# Nanobody interface with the antitoxin AbiGi

The target is the abortive phage resistance protein AbiGi, an antitoxin from Gammaproteobacteria.

Target sequence: MPAKSHTLFHFTRSSGTLKSILKNGFWPRYCLEDIKWIEDEDNEFVAYPMVCFCDIPLSRVEEHVGFYGEFGLGLTKEWALKNGMTPVHYISQTSELPKSYNTLVDLLGESDKKDQGWEVLRFMLAHTKPLEGRMSVSGELINKEFHQESEWRYIARNENIHDTIVGNDYKTQEFIEGRNNETKRFCMLKFLPSDIKYIFVRNDSDIPEIIKFIQSELGGYPLNDVLLLISRVTSLESIRNDV

Starting nanobody (VHH), numbered sequentially along the chain: QVQLVESGGGLVQAGDSLRLSCAASGRTSARYAFGWFRQALGKEREFVAVISWSSDSTYYTDSVKGRFTISRDNAKNTVYLQMNSLKPEDTAVYYCARQFRLSGPLSYFDRYPDYWGQGTQVTVSS

Nothing here comes from a binding measurement; all structures and outcomes are predictions.

## The CDR loops and the surface around target W118

On the matter of Y32->N + S55->R + F100->L, predicted binding suffers. In the starting binder, Y32 in CDR1 hydrogen-bonds to target D40, S55 in CDR2 grazes target G109 and E110, and F100 in CDR3 rests against target I35, D40 and N43. The variant cannot be placed reliably on the target. Losing two aromatic rings may be the cost, but the swaps are not tested separately. The starting sequence remains the working design.

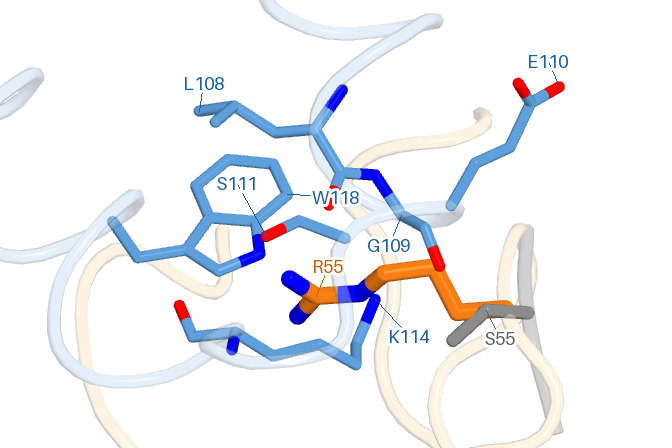
Binder S55->R overlaid on the earlier pose near target G109, E110 and K114, with the old side chain gray, the new one orange and target residues blue. Only one of the repeated predictions is pictured each time, with dashes for its possible hydrogen bonds; the description keeps to bonds found in a majority of the models.

It seems that R101->T, placed in the working design, is unfavorable to predicted binding. Binder R101 in CDR3 lies against target W118, and its backbone hydrogen-bonds to target R122. Threonine gives no dependable pose. It could in principle keep the backbone bond, so the likelier problem is that its short, branched side chain cannot cover the tryptophan ring.

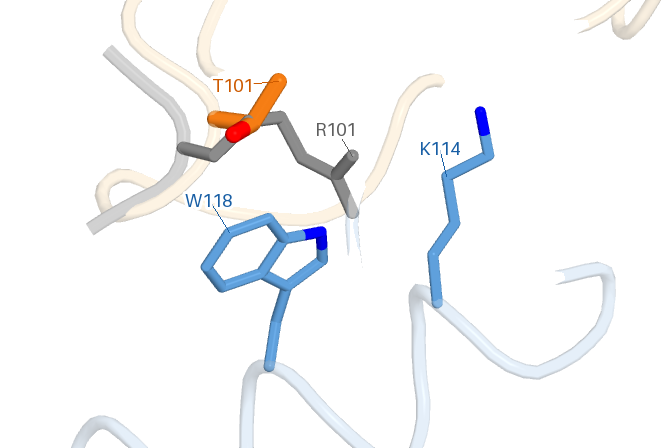
Binder R101->T beside target K114 and W118.

The computed outcome of S52->E + S57->N + Y112->E is a less stable complex. Beforehand, binder S52 has no steady partner, S57 leans on target K114, and Y112 brushes target H162 and T164. The new contacts are uncertain. Two added carboxylates may be unwelcome on a target surface already rich in acidic residues.

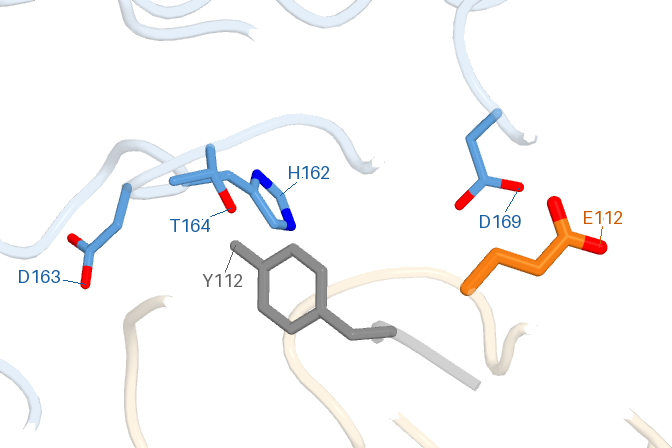
Binder Y112->E overlaid on the earlier pose near target H162, D163, T164 and D169.

Think of R101->Y + F109->Y + Y112->F as an upgrade to predicted binding. Binder Y101 keeps the W118 contact and the backbone bond to R122, adds packing on target E39, V105, L121 and L125, and hydrogen-bonds to E39. A ring with a polar tip plausibly suits this hydrophobic patch with its acidic edge. Binder F112 now packs against target F175 and R179, while position 109 has no steady contact before or after.

The pose also shifts. Binder R31 trades its salt bridge with target D40 for one with D106 and gains a bond to the target N102 backbone, while binder Y32 loses its bond to D40. No swap can be credited alone, and all three enter the working design.

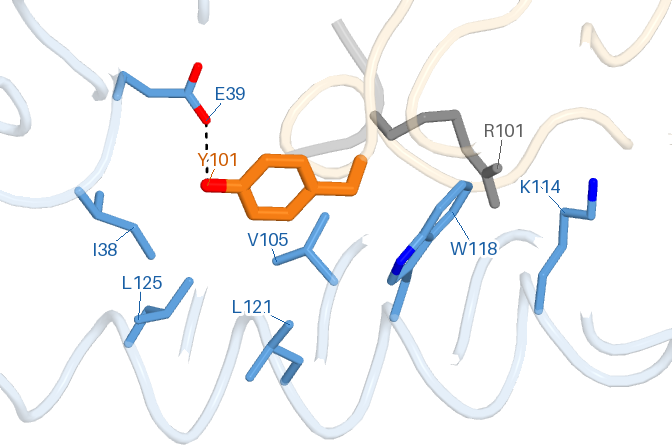
Binder R101->Y among target E39, V105, W118, L121 and L125.

## Central CDR3 and its flanking contacts

P105->N is evaluated for its effect on binding, and the prediction is strongly unfavorable. Binder P105 sits against target D115, and with asparagine the complex has no reliable arrangement. Proline restricts the backbone, so it probably holds this part of CDR3 in shape as well as supplying a contact.

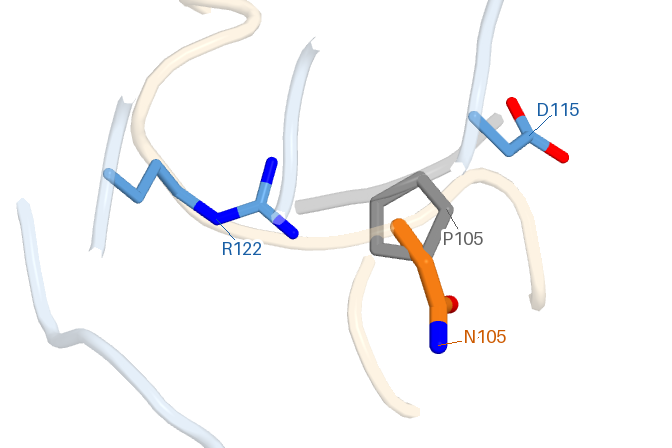
Binder P105->N near target D115 and R122.

With S52->G + Y101->R, modelled binding suffers. Binder S52 hydrogen-bonds to target K114 in the working design, and glycine gives that up. Arginine at 101 retains only the W118 packing and the backbone bond to target R122. The pose moves, and binder R31 switches from target D106 back to D40. A new salt bridge from binder R27 to target E41 apparently does not offset the losses.

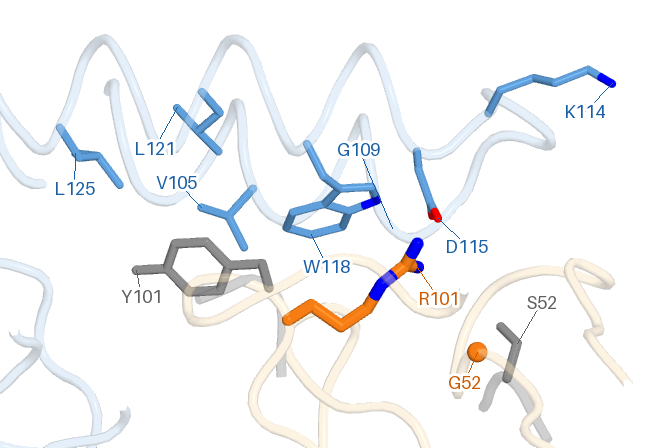
Binder S52->G + Y101->R with target V105, K114, W118, L121 and L125.

It seems that Y101->R + S103->A + F112->Y is unfavorable to computed binding. In a shifted pose, binder R101 leaves the hydrophobic patch for a salt bridge with target D40 and hydrogen bonds to N102 and the I38 backbone. Binder A103 makes a backbone bond to target R122, where serine only grazed T164 and V166. Binder Y112 exchanges target F175 and R179 for D163, T164 and V166, and binder R31 loses its bonds to target N102. The new polar contacts appear to be a poor trade for those given up.

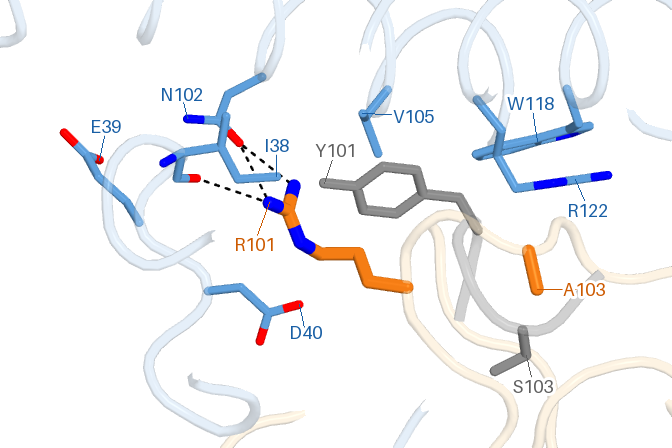
Binder Y101->R + S103->A with target I38, D40, N102, W118 and R122.

The predicted outcome of A30->H + L102->D is a greatly destabilized complex, with no trustworthy pose. Binder A30 fits against target G109 and E110, where histidine may be too bulky. Binder L102 packs along target R122 and bonds through its backbone to T164. Aspartate might look like a partner for that arginine, but it removes nonpolar surface and is costly to bury.

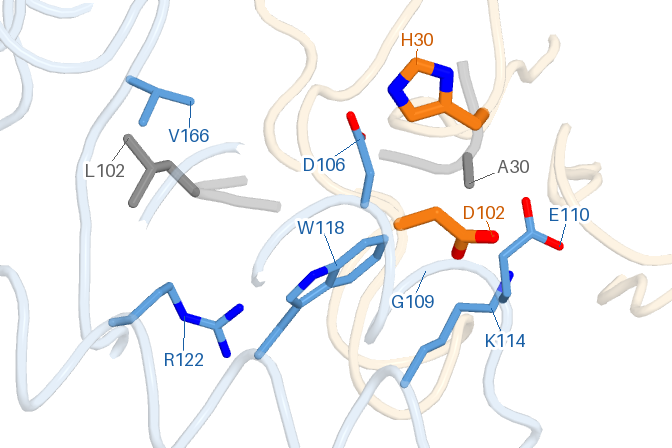
Binder A30->H + L102->D overlaid on the earlier pose near target G109, E110, R122 and V166.

Think of S54->H + Y101->W + P105->D as a downgrade to expected binding. Binder H54 rests on target E110 in place of serine's hydrogen bond to the G109 backbone. Binder W101 behaves much like tyrosine, covering target I38, V105, W118 and L125 and bonding to E39. Binder D105 loses proline's packing on target D115 and only skims R122. Given the earlier result with asparagine, the missing proline is a reasonable suspect, and tryptophan itself is not shown to be harmful.

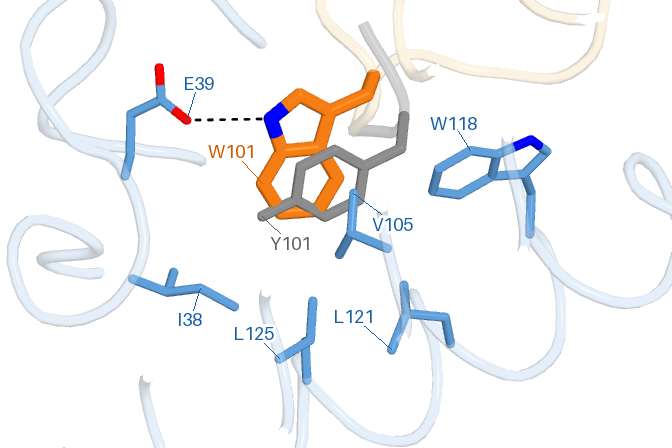
Binder Y101->W among target I38, E39, V105, W118 and L125.

For G104->L + D110->L + R111->L, the computed call on binding is strongly unfavorable. Binder G104 lightly touches target R122, D110 packs against and hydrogen-bonds to target H162, and R111 has no steady partner. No convincing pose emerges. Leucine cannot replace aspartate's side-chain hydrogen bonding, and at 104 it may crowd a turn that relies on glycine.

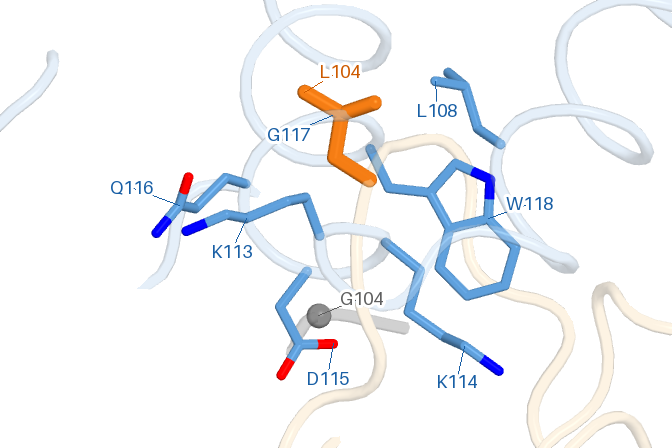
Binder G104->L overlaid on the earlier pose near target K114, D115 and W118.

## CDR1 and CDR2 along target N102 to E110

On the matter of R31->T, predicted binding suffers badly. Binder R31 forms salt bridges with target E39 and D106, hydrogen-bonds to both the side chain and backbone of N102, and lies against V105. Threonine has neither the reach nor the charge for this role, which probably explains why this swap alone leaves the binder without a settled placement.

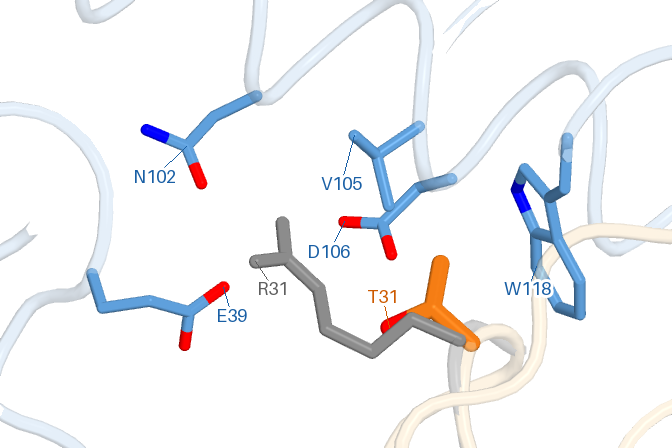
Binder R31->T overlaid on the earlier pose near target E39, N102, V105 and D106.

It seems that S54->I + Y115->K is very unfavorable to modelled binding. Binder S54 bonds to the backbone of target G109, while binder Y115 packs against target D42 and bonds to its backbone. The variant's pose is unresolved. Isoleucine may crowd the target helix, and lysine, although opposite in charge to D42, may not replace the tyrosine ring.

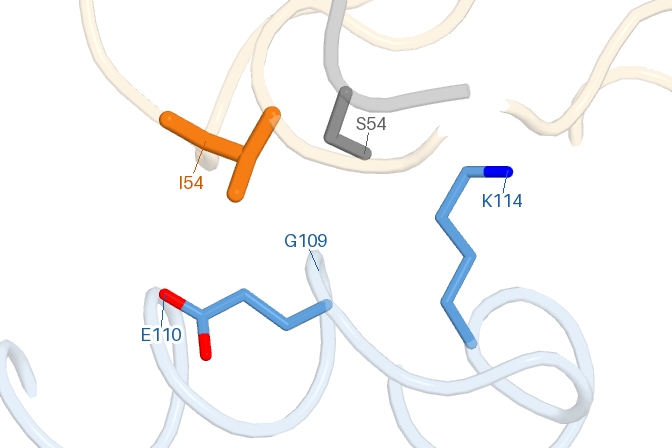
Binder S54->I beside target G109, E110 and K114.

The expected outcome of S29->Y + A30->K is a much less stable complex. Binder S29 hydrogen-bonds to target D106, and A30 sits close against target G109 and E110. There is no reliable model of the new contacts, but two large side chains probably fit poorly where CDR1 approaches the helix so closely.

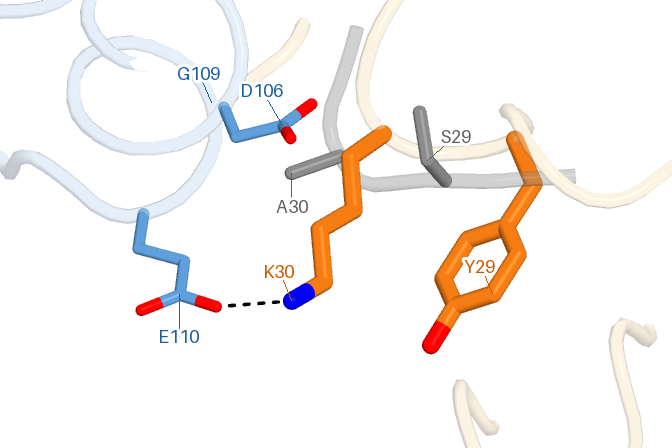
Binder S29->Y + A30->K beside target D106, G109 and E110.

## The ends of CDR3 and target H162 to R179

Think of Q99->F as an upgrade to computed binding. Neither residue at binder position 99 makes a steady target contact, although binder F112 gains packing on target H162. The direct contacts do not explain the gain, which might come from better internal support for CDR3. F99 joins the working design.

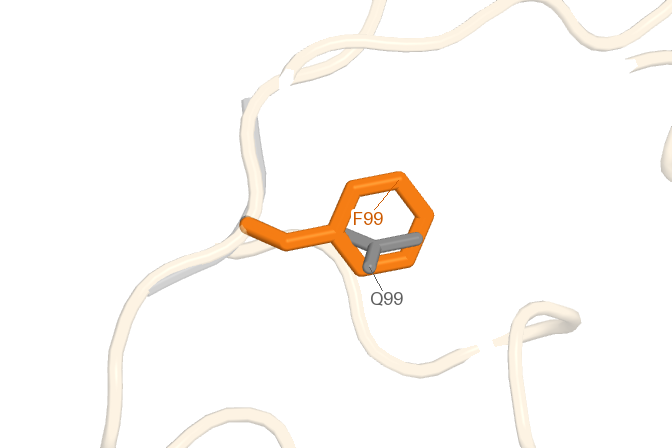
Binder Q99->F, with no target residue close enough to be drawn.

S55->T + R111->Y + P113->G is evaluated for binding, and the predicted call is strongly unfavorable. The original contacts are all light: binder S55 with target K114, R111 with target D169, F175 and R179, and P113 with target V166 and G167. The variant has no dependable pose, and such faint contacts hardly account for the drop. Glycine in place of proline may loosen the loop.

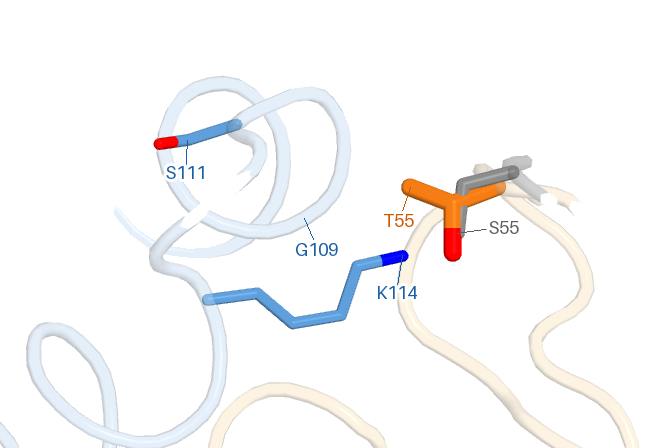
Binder S55->T overlaid on the earlier pose near target G109, S111 and K114.

With F100->I + R111->Y + P113->A, predicted binding suffers. Binder I100 keeps target V166 but loses phenylalanine's contacts with E39 and N43. Binder Y111 gains packing on target H162, F175 and R179 and a backbone bond to V166, while binder A113 stays peripheral. As the pose shifts, binder A30 leaves target G109 and E110, and binder R31 loses its bond to the target N102 backbone. Gains on one side may thus come at the expense of CDR1.

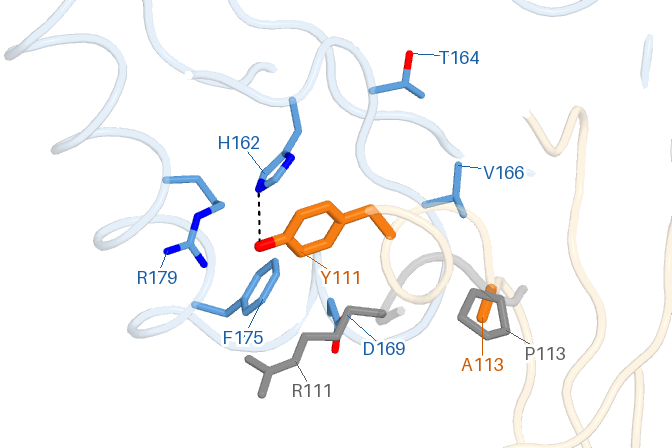
Binder R111->Y + P113->A near target H162, V166, F175 and R179.

It seems that S54->G + F112->H, placed in the working design, is favorable to predicted binding. Binder G54 gives up hydrogen bonds to target K114 and the G109 backbone, and binder A30 loses contact with target E110. Where F112 rested on target H162 and T164, H112 packs against I165, V166, D169 and F175 and hydrogen-bonds to the V166 backbone. A ring that both packs and bonds plausibly suits this partly polar patch, though the two swaps are not separated. Both are kept.

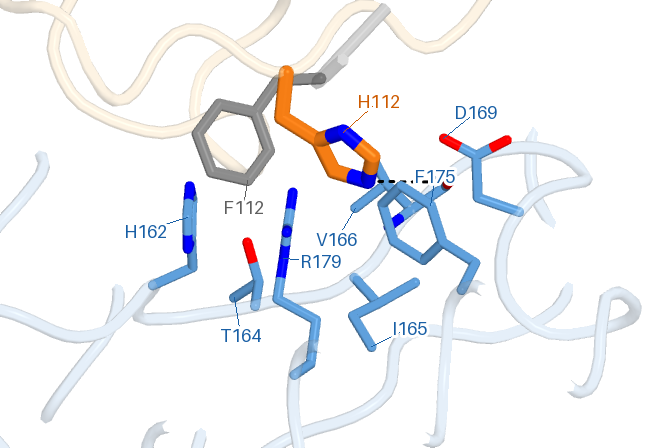
Binder F112->H among target I165, V166, D169 and F175.

## The whole interface

The best design overall carries S54->G + Q99->F + R101->Y + F109->Y + Y112->H. It is predicted to bind far better than the starting nanobody, and its interface is modelled with confidence.

Final sequence: QVQLVESGGGLVQAGDSLRLSCAASGRTSARYAFGWFRQALGKEREFVAVISWGSDSTYYTDSVKGRFTISRDNAKNTVYLQMNSLKPEDTAVYYCARFFYLSGPLSYYDRHPDYWGQGTQVTVSS

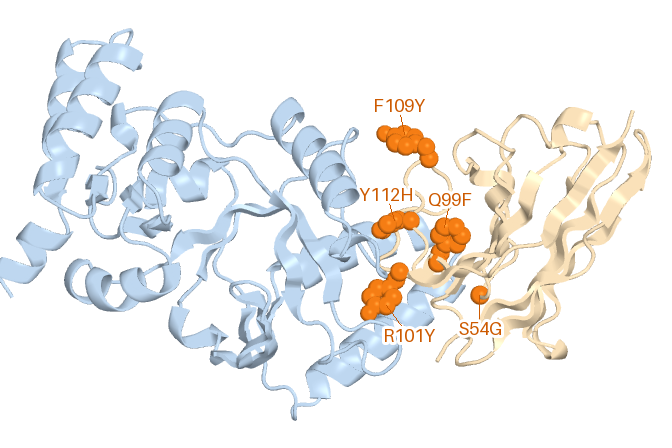
The whole final complex, with the target pale blue, the binder pale orange and side chains that differ from the start as orange spheres.

The predictions favor an arginine at binder position 31, reaching target E39, N102 and D106, with small neighbors at 29 and 30. In CDR3 they favor tyrosine at 101 over target V105, W118 and L125, leucine at 102 against target V46 and R122, and proline at 105 beside target D115. Histidine at 112 suits the patch around target V166, and phenylalanine at 99 appears to help indirectly. Binder F100, D110 and Y115 extend the interface to target N43, H162 and D42 respectively, while binder S52 and S55 bond to target K114.

The clearest swaps to avoid, each tested alone, are threonine at 31 or 101 and asparagine at 105. Combined swaps also argue, less directly, against bulk at 29, 30, 54 and 104, acidic residues at 102, 105 and 112, and removing F100 or P113. In these models, a new contact is best judged together with the contacts it disturbs elsewhere.